Designing a minibinder for a plasmid replication protein C domain

The binder covers a largely helical surface of the plasmid replication protein C C-terminal domain-containing protein from Palleronia caenipelagi. Nonpolar side chains lie beside charged ones there, and the 94-residue binder meets them with two helices. All structures and effects on binding come from computation and may be mistaken.

Target: MAGEVPHSFTPERMMRLASLEMRALIAIETAGADRLGPVDFYNAAVHMRSHLGISTHAWTEALDVMGPDSSWLAVFLLDANRDHPETPVRNPGGALRAMTRRSAEGRLNLLGSLIRLARRREAEARVEPCP

Starting binder: QRAREIAREYRRRAFRLLARIARLLKKRIRRALRRRDDDDDDDDDDDDDDARRIKRLKKKYRAAIKYLRENFPEEYRRYRRRRRDRDDDDDDDQ

Modelled complex:
Amino acid sequence: MAGEVPHSFTPERMMRLASLEMRALIAIETAGADRLGPVDFYNAAVHMRSHLGISTHAWTEALDVMGPDSSWLAVFLLDANRDHPETPVRNPGGALRAMTRRSAEGRLNLLGSLIRLARRREAEARVEPCP
Amino acid sequence: QRAREIAREYRRRAFRLLARIARLLKKRIRRALRRRDDDDDDDDDDDDDDARRIKRLKKKYRAAIKYLRENFPEEYRRYRRRRRDRDDDDDDDQ
């Protein structure tokens, strides 16, 4: 995995954290390969940012400022939070640009966001054993 | 009941995205095949890259179709019926 994602977040765990759309995109990118790798997450994020209407300019700027690993993780996270019942993401392109600015200022905490997502997914699993 | 309705909505969104991706992959494959036939120029080194790219696109397309069949069987059957009626074109390859 990328250097920004701790070892406890295996590729399989990341798949469980993803939105349904993102999970499917990653599966297609592996194309039947046995292992998930960062390139699969990156390529899926490229499709997702386009699907979300994030401009090529915003994507290129993210890549320039924070690198490919942080950029795919940023898109991964903003997509997963798109369905957040309290704080939905209304402007994905603006959200990515804001994250890019925060990264440039040394104020972006992607790991913290990933941990919060993981906690939310765990809480959802406990409440939703109903079929 | 609201939780089930939301889950159905998310499932529909995921299906629509994947169906769109499959269509785009199919179009890219078709365009790449046409370009290879038309484009007799430039740089021969690109031929190996084009062939590899087409193979990769076909593999992704097959994976997307397999995913739709396995994970969205009812939606996929309805989707196939509508597209067959509109002709959207596996016939071009056959």

Each step is compared with the working design, the best so far. Edited residues are always the binder's, and the residues they touch are the target's.

1. What comes of R13H with L17M? In the first helix, R13 forms salt bridges with E21 and D83, near the like-charged R82, while L17 rests on E21, L25 and H51. The pair scores below the working design. No reliable pose emerges. Histidine is shorter than arginine and mostly uncharged, so lost salt bridges are a plausible cause, though the edits are not separated.

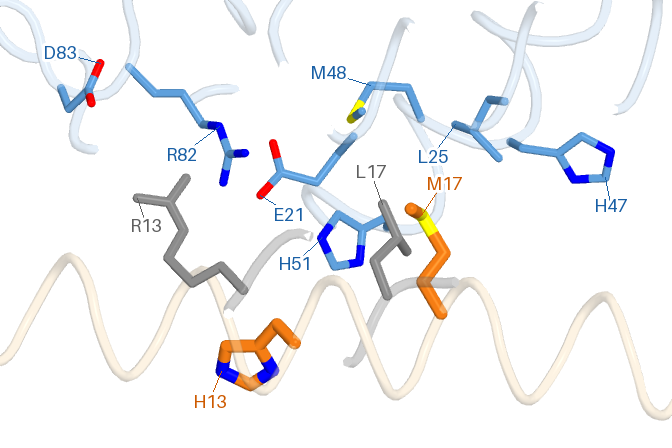
R13H and L17M near target E21, L25, H51, R82 and D83, with old side chains gray, new ones orange and target residues blue. Here and below, any dashes link polar atoms that lie close in one sampled model; the text counts only contacts that most of the models share.

2. How do A14W and A64W fare together? A14 lies against L20 and E21, and A64, in the second helix, against I28. The change is computed to be unfavorable, and the binder's placement becomes uncertain. Either tryptophan may be too bulky for a space that held a methyl group.

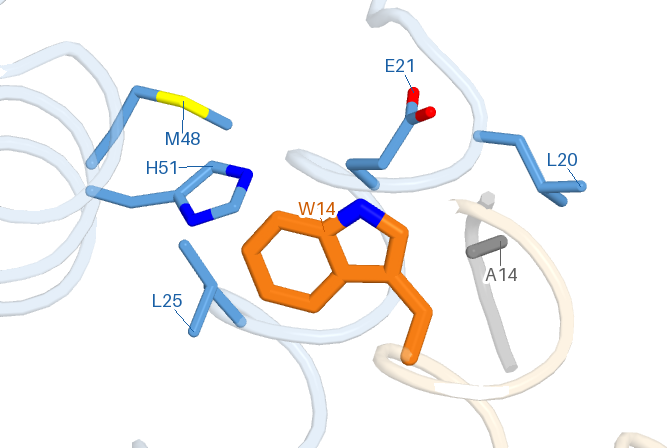
A14W beside target L20, E21 and L25.

3. What does L25I do? The binder's L25, in the first helix, has no lasting target contact. The edit is predicted to be harmful, leaving no dependable pose. The contacts do not explain this.

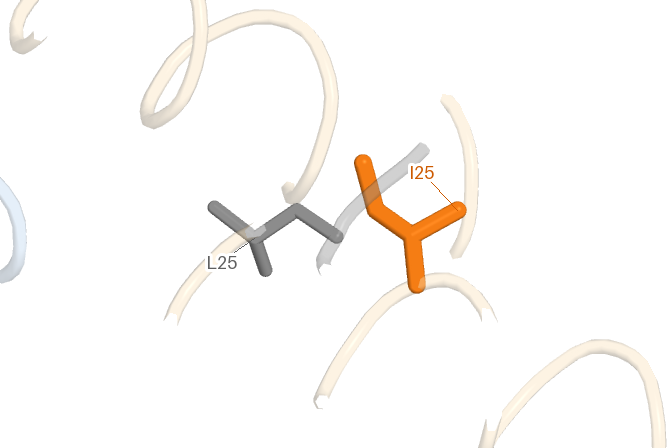
L25I overlaid on the earlier design's pose, with no target residue close enough to draw.

4. What follows from K59S with K60S? In the second helix, K59 leans on A31, while K60 lies along I28 and forms a salt bridge with E29. The variant is inferior by the score and cannot be placed with confidence. Serine has neither lysine's charge nor its long carbon chain, so both kinds of contact are probably lost.

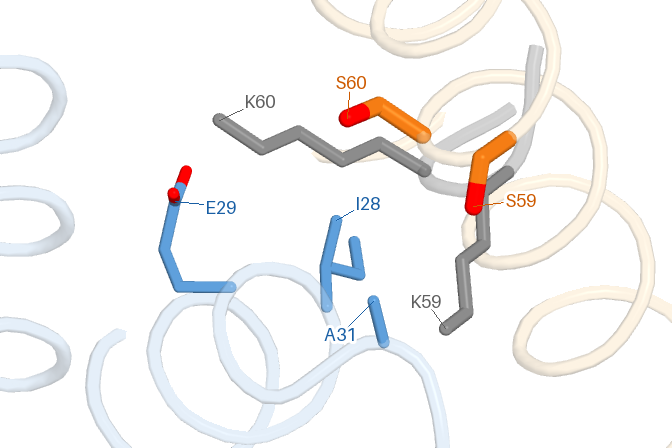
K59S and K60S near target I28, E29 and A31.

5. What about R13I and A63M? R13 pairs with E21 and D83, and A63, in the second helix, only grazes I28 and A31. Together the edits are predicted to diminish binding, and no clear pose is found. Isoleucine cannot form salt bridges, though crowding by methionine could also contribute.

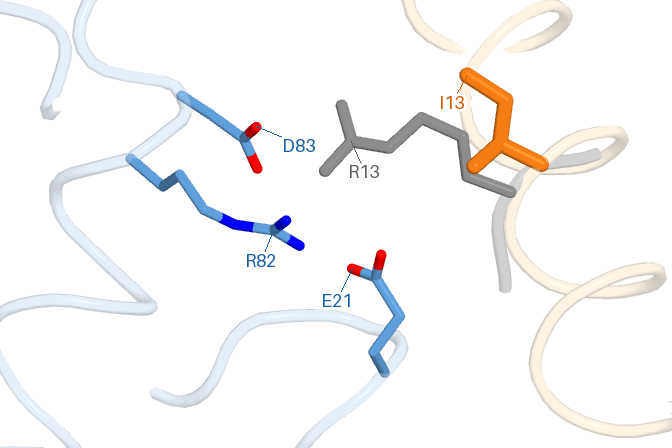
R13I overlaid on the earlier design's pose, near target E21, R82 and D83.

6. How does L18F compare? L18, in the first helix, sits against A24. The variant scores below the working design and has no trustworthy pose. A rigid aromatic ring may fit this spot less easily than leucine does.

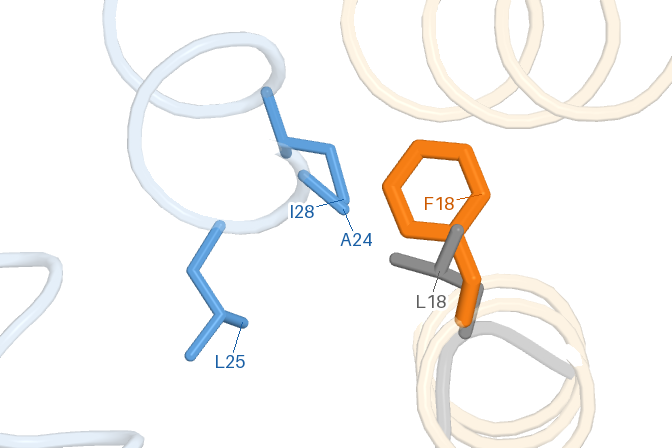
L18F near target A24, L25 and I28.

7. What is the effect of A3I? A3, near the start of the first helix, makes no regular target contact. The edit is predicted to be harmless but no real help, and it is not kept. I3 brushes V127, while the binder's L18 gains contact with I28 and its A63 with A31. These additions apparently count for little.

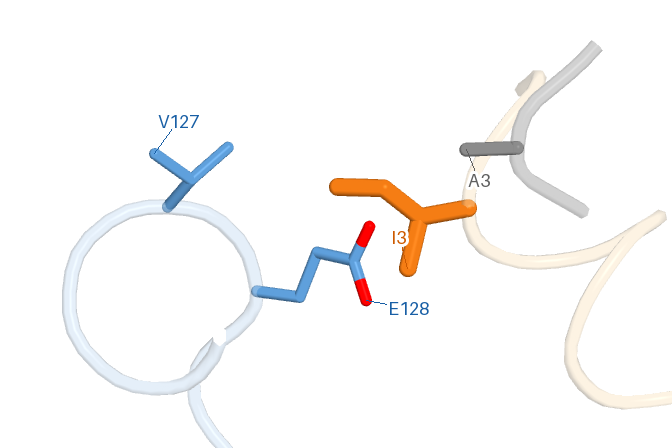
A3I near target V127 and E128.

8. What happens with R2A and Y10I? Both are in the first helix, where R2 has no persistent target contact and Y10 rests on D83. The pair is computed to be highly favorable and becomes the working design. A2 makes no steady contact either, but I10 touches L20 as well as D83. A compact nonpolar side chain meeting the target's leucine is a likely reason, although R2A may share the credit.

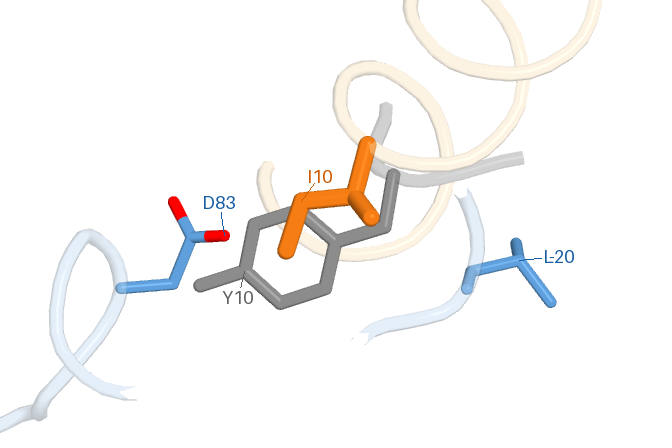
Y10I beside target L20 and D83.

9. Where do I10A and A14I lead? I10 touches L20 and D83, and A14, one turn along, touches L20 and E21. This variant is inferior by the score. A10 loses both contacts, while I14 keeps the alanine's partners. Elsewhere the binder's I21 gains H47 and its Y67 loses A27. Extra bulk at 14 seems not to replace the packing lost at 10.

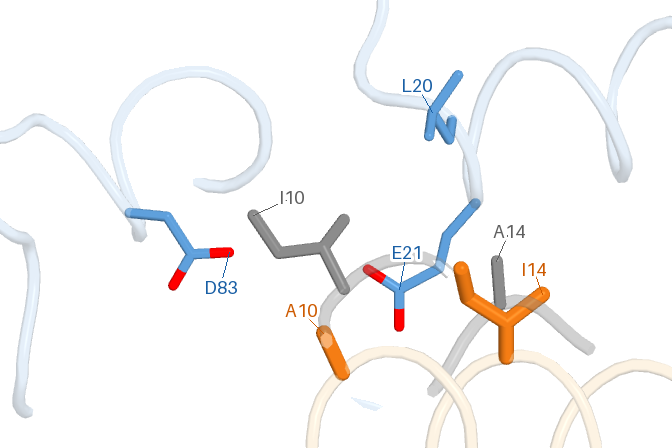
I10A and A14I near target L20, E21 and D83.

10. What does L17M do alone? L17 nestles against E21, L25 and H51. The edit is predicted to boost binding and is carried forward. M17 has the same three partners, so its flexible, unbranched chain may simply fit them better. This casts suspicion on R13H in step 1, although the surrounding design has changed since then.

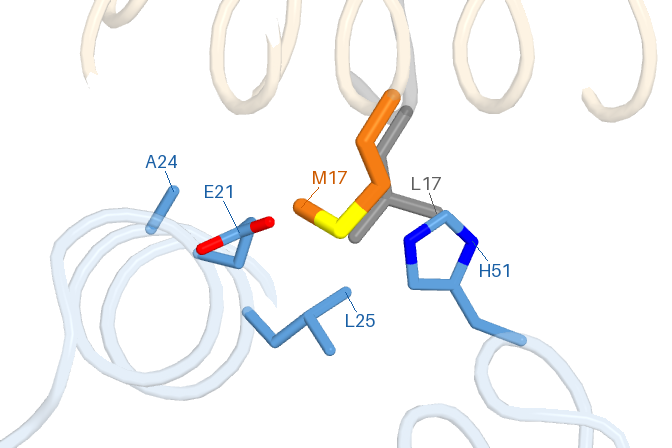
L17M among target E21, A24, L25 and H51.

11. How do I10A and R13Y turn out? I10 contacts L20 and D83, while R13 lies against E21 and R82 and forms salt bridges with E21 and D83. The pair scores far below the working design, with no reliable pose. Shrinking one side chain and removing the other's charge probably strips away much of the hold around D83.

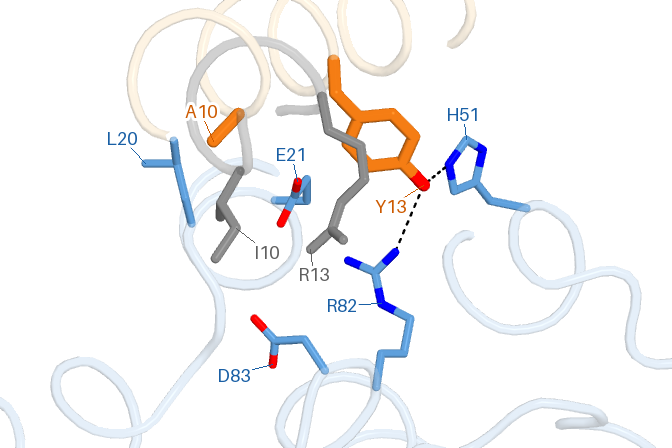
I10A and R13Y near target L20, E21, R82 and D83.

12. What results from A14L with K59A? A14 meets L20 and E21, and K59 rests on A31 and hydrogen bonds to its backbone. The variant scores about level with the working design and is set aside. L14 touches only E21, and A59 keeps the packing without the hydrogen bond. The binder's I21 gains H47 and its K60 packs against E29, but its L18 loses A24 and its Y67 loses A27. Gains and losses may roughly cancel.

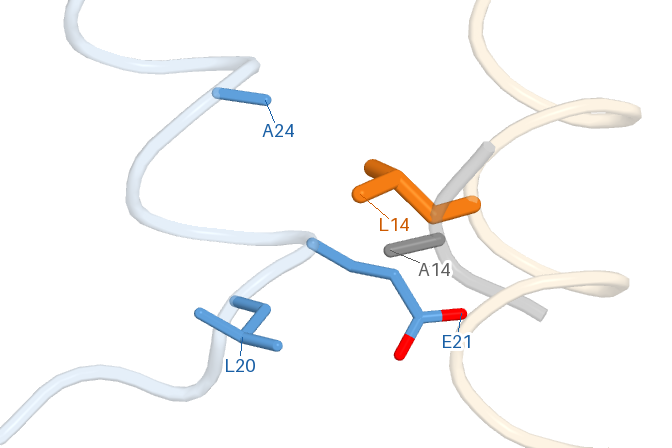
A14L near target L20, E21 and A24.

13. What do F15I and Y67H bring? F15, in the first helix, has no stable target contact, and Y67, in the second, covers A24 and A27. The pair is superior by the score and joins the working design. I15 likewise has no steady partner, while H67 keeps both alanines and adds R23. The binder's K59 stops packing on A31. The smaller ring may settle better against the target helix, though an indirect effect of F15I is possible.

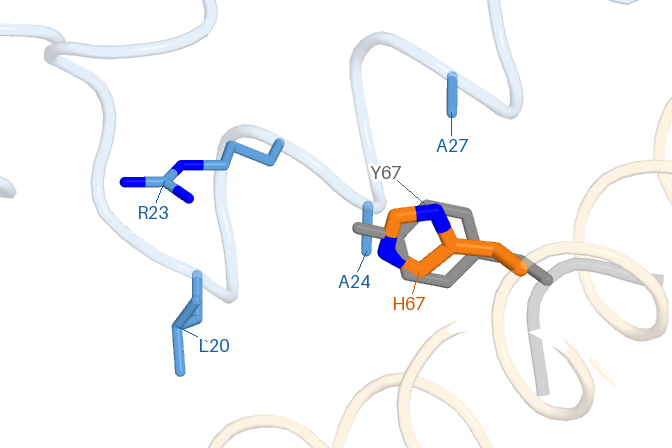
Y67H beside target R23, A24 and A27.

14. How do D49R and D92S compare? Neither D49, in the second helix, nor D92, in a loop, keeps contact with the target. The change is computed to be roughly neutral and is not retained. The new residues make no steady contacts either, which probably explains why the shift in charge matters so little.

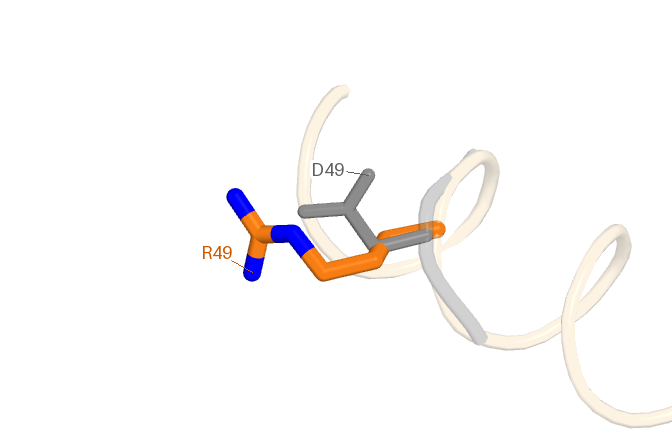
D49R, with no target residue close enough to draw.

15. What comes of E9F with A63K? E9, in the first helix, has no regular target partner, and A63 sits against A31. The edits are predicted to be very harmful, and the pose becomes uncertain. A long, charged lysine may not fit where two alanines meet, but E9F cannot be ruled out.

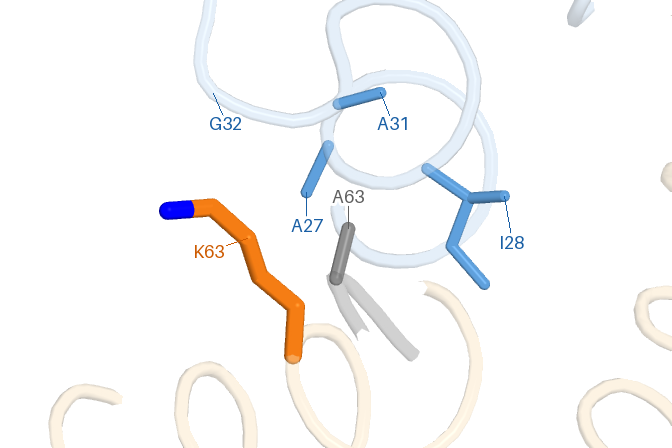
A63K near target A27, I28 and A31.

16. What do A14L and K59A do in the present working design? A14 still touches L20 and E21, while K59 now only skims A31. This time the pair is predicted to diminish binding sharply, and no credible pose appears. The design differs from that of step 12 only by F15I and Y67H, which perhaps leave less freedom to shift around a leucine at 14. Edits tolerated in one setting need not be tolerated in another.

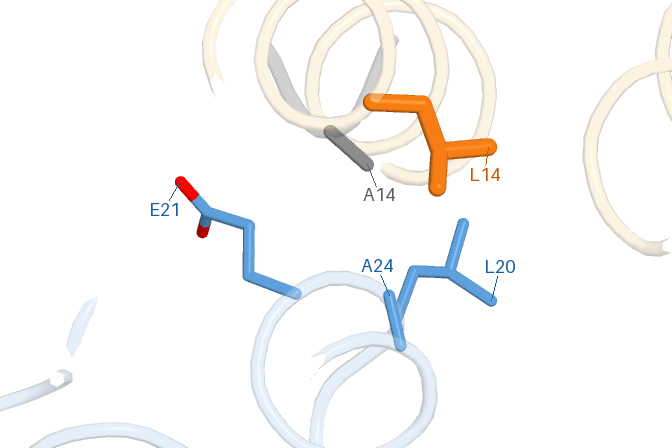
A14L overlaid on the earlier design's pose, near target L20, E21 and A24.

17. What is the effect of I21V with A63K? The binder's I21, in the first helix, touches H47, and A63 touches A31. The variant scores well below the working design and lacks a dependable pose. Valine may fall short of H47, but A63K is shared with step 15, making lysine a common suspect.

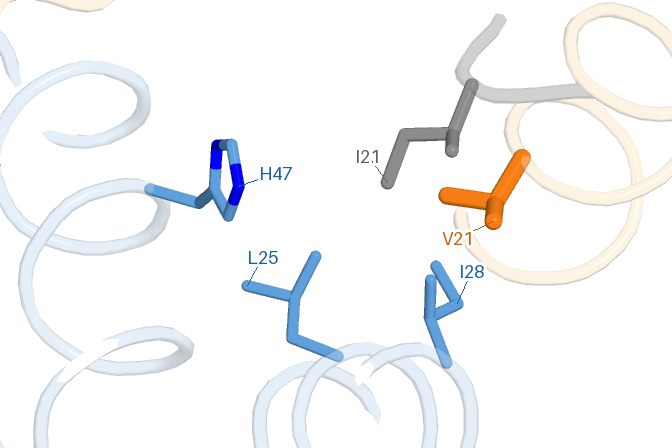
I21V near target L25, I28 and H47.

The best design overall is that of step 13, carrying R2A, Y10I, F15I, L17M and Y67H. It scores far above the start, and its interface is predicted with confidence.

Final binder: QAAREIAREIRRRAIRMLARIARLLKKRIRRALRRRDDDDDDDDDDDDDDARRIKRLKKKYRAAIKHLRENFPEEYRRYRRRRRDRDDDDDDDQ

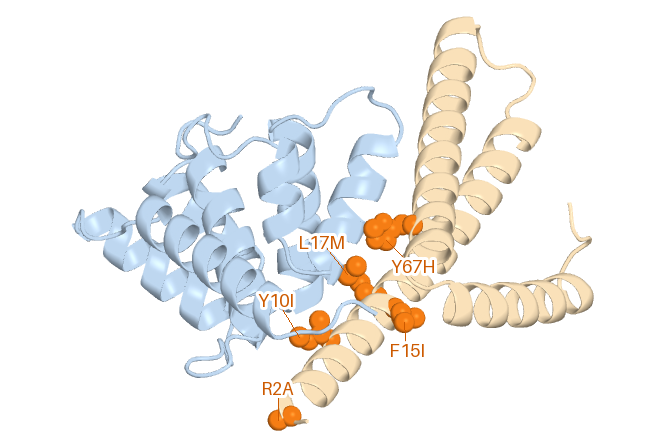
The whole final complex, with the target pale blue, the binder pale orange and side chains that differ from the start as orange spheres.

On the binder's first helix, the predictions favor a medium-sized nonpolar residue, isoleucine, at 10 by the target's D83 and L20, and arginine at 13 to pair with E21 and D83. They favor alanine at 14 against L20 and E21, methionine at 17 against E21, L25 and H51, and isoleucine at 21 against H47. On the second helix, they favor lysine at 60 for I28 and E29, small residues at 63 and 64 facing A31 and I28, and histidine at 67 over R23, A24 and A27.

The predictions discourage removing the positive charge at binder positions 13 or 60, shrinking 10, enlarging 14, 63 or 64, and making the edits L18F or L25I. Only L17M and those two edits are tested singly among these preferences, so the rest remain inferences from paired changes.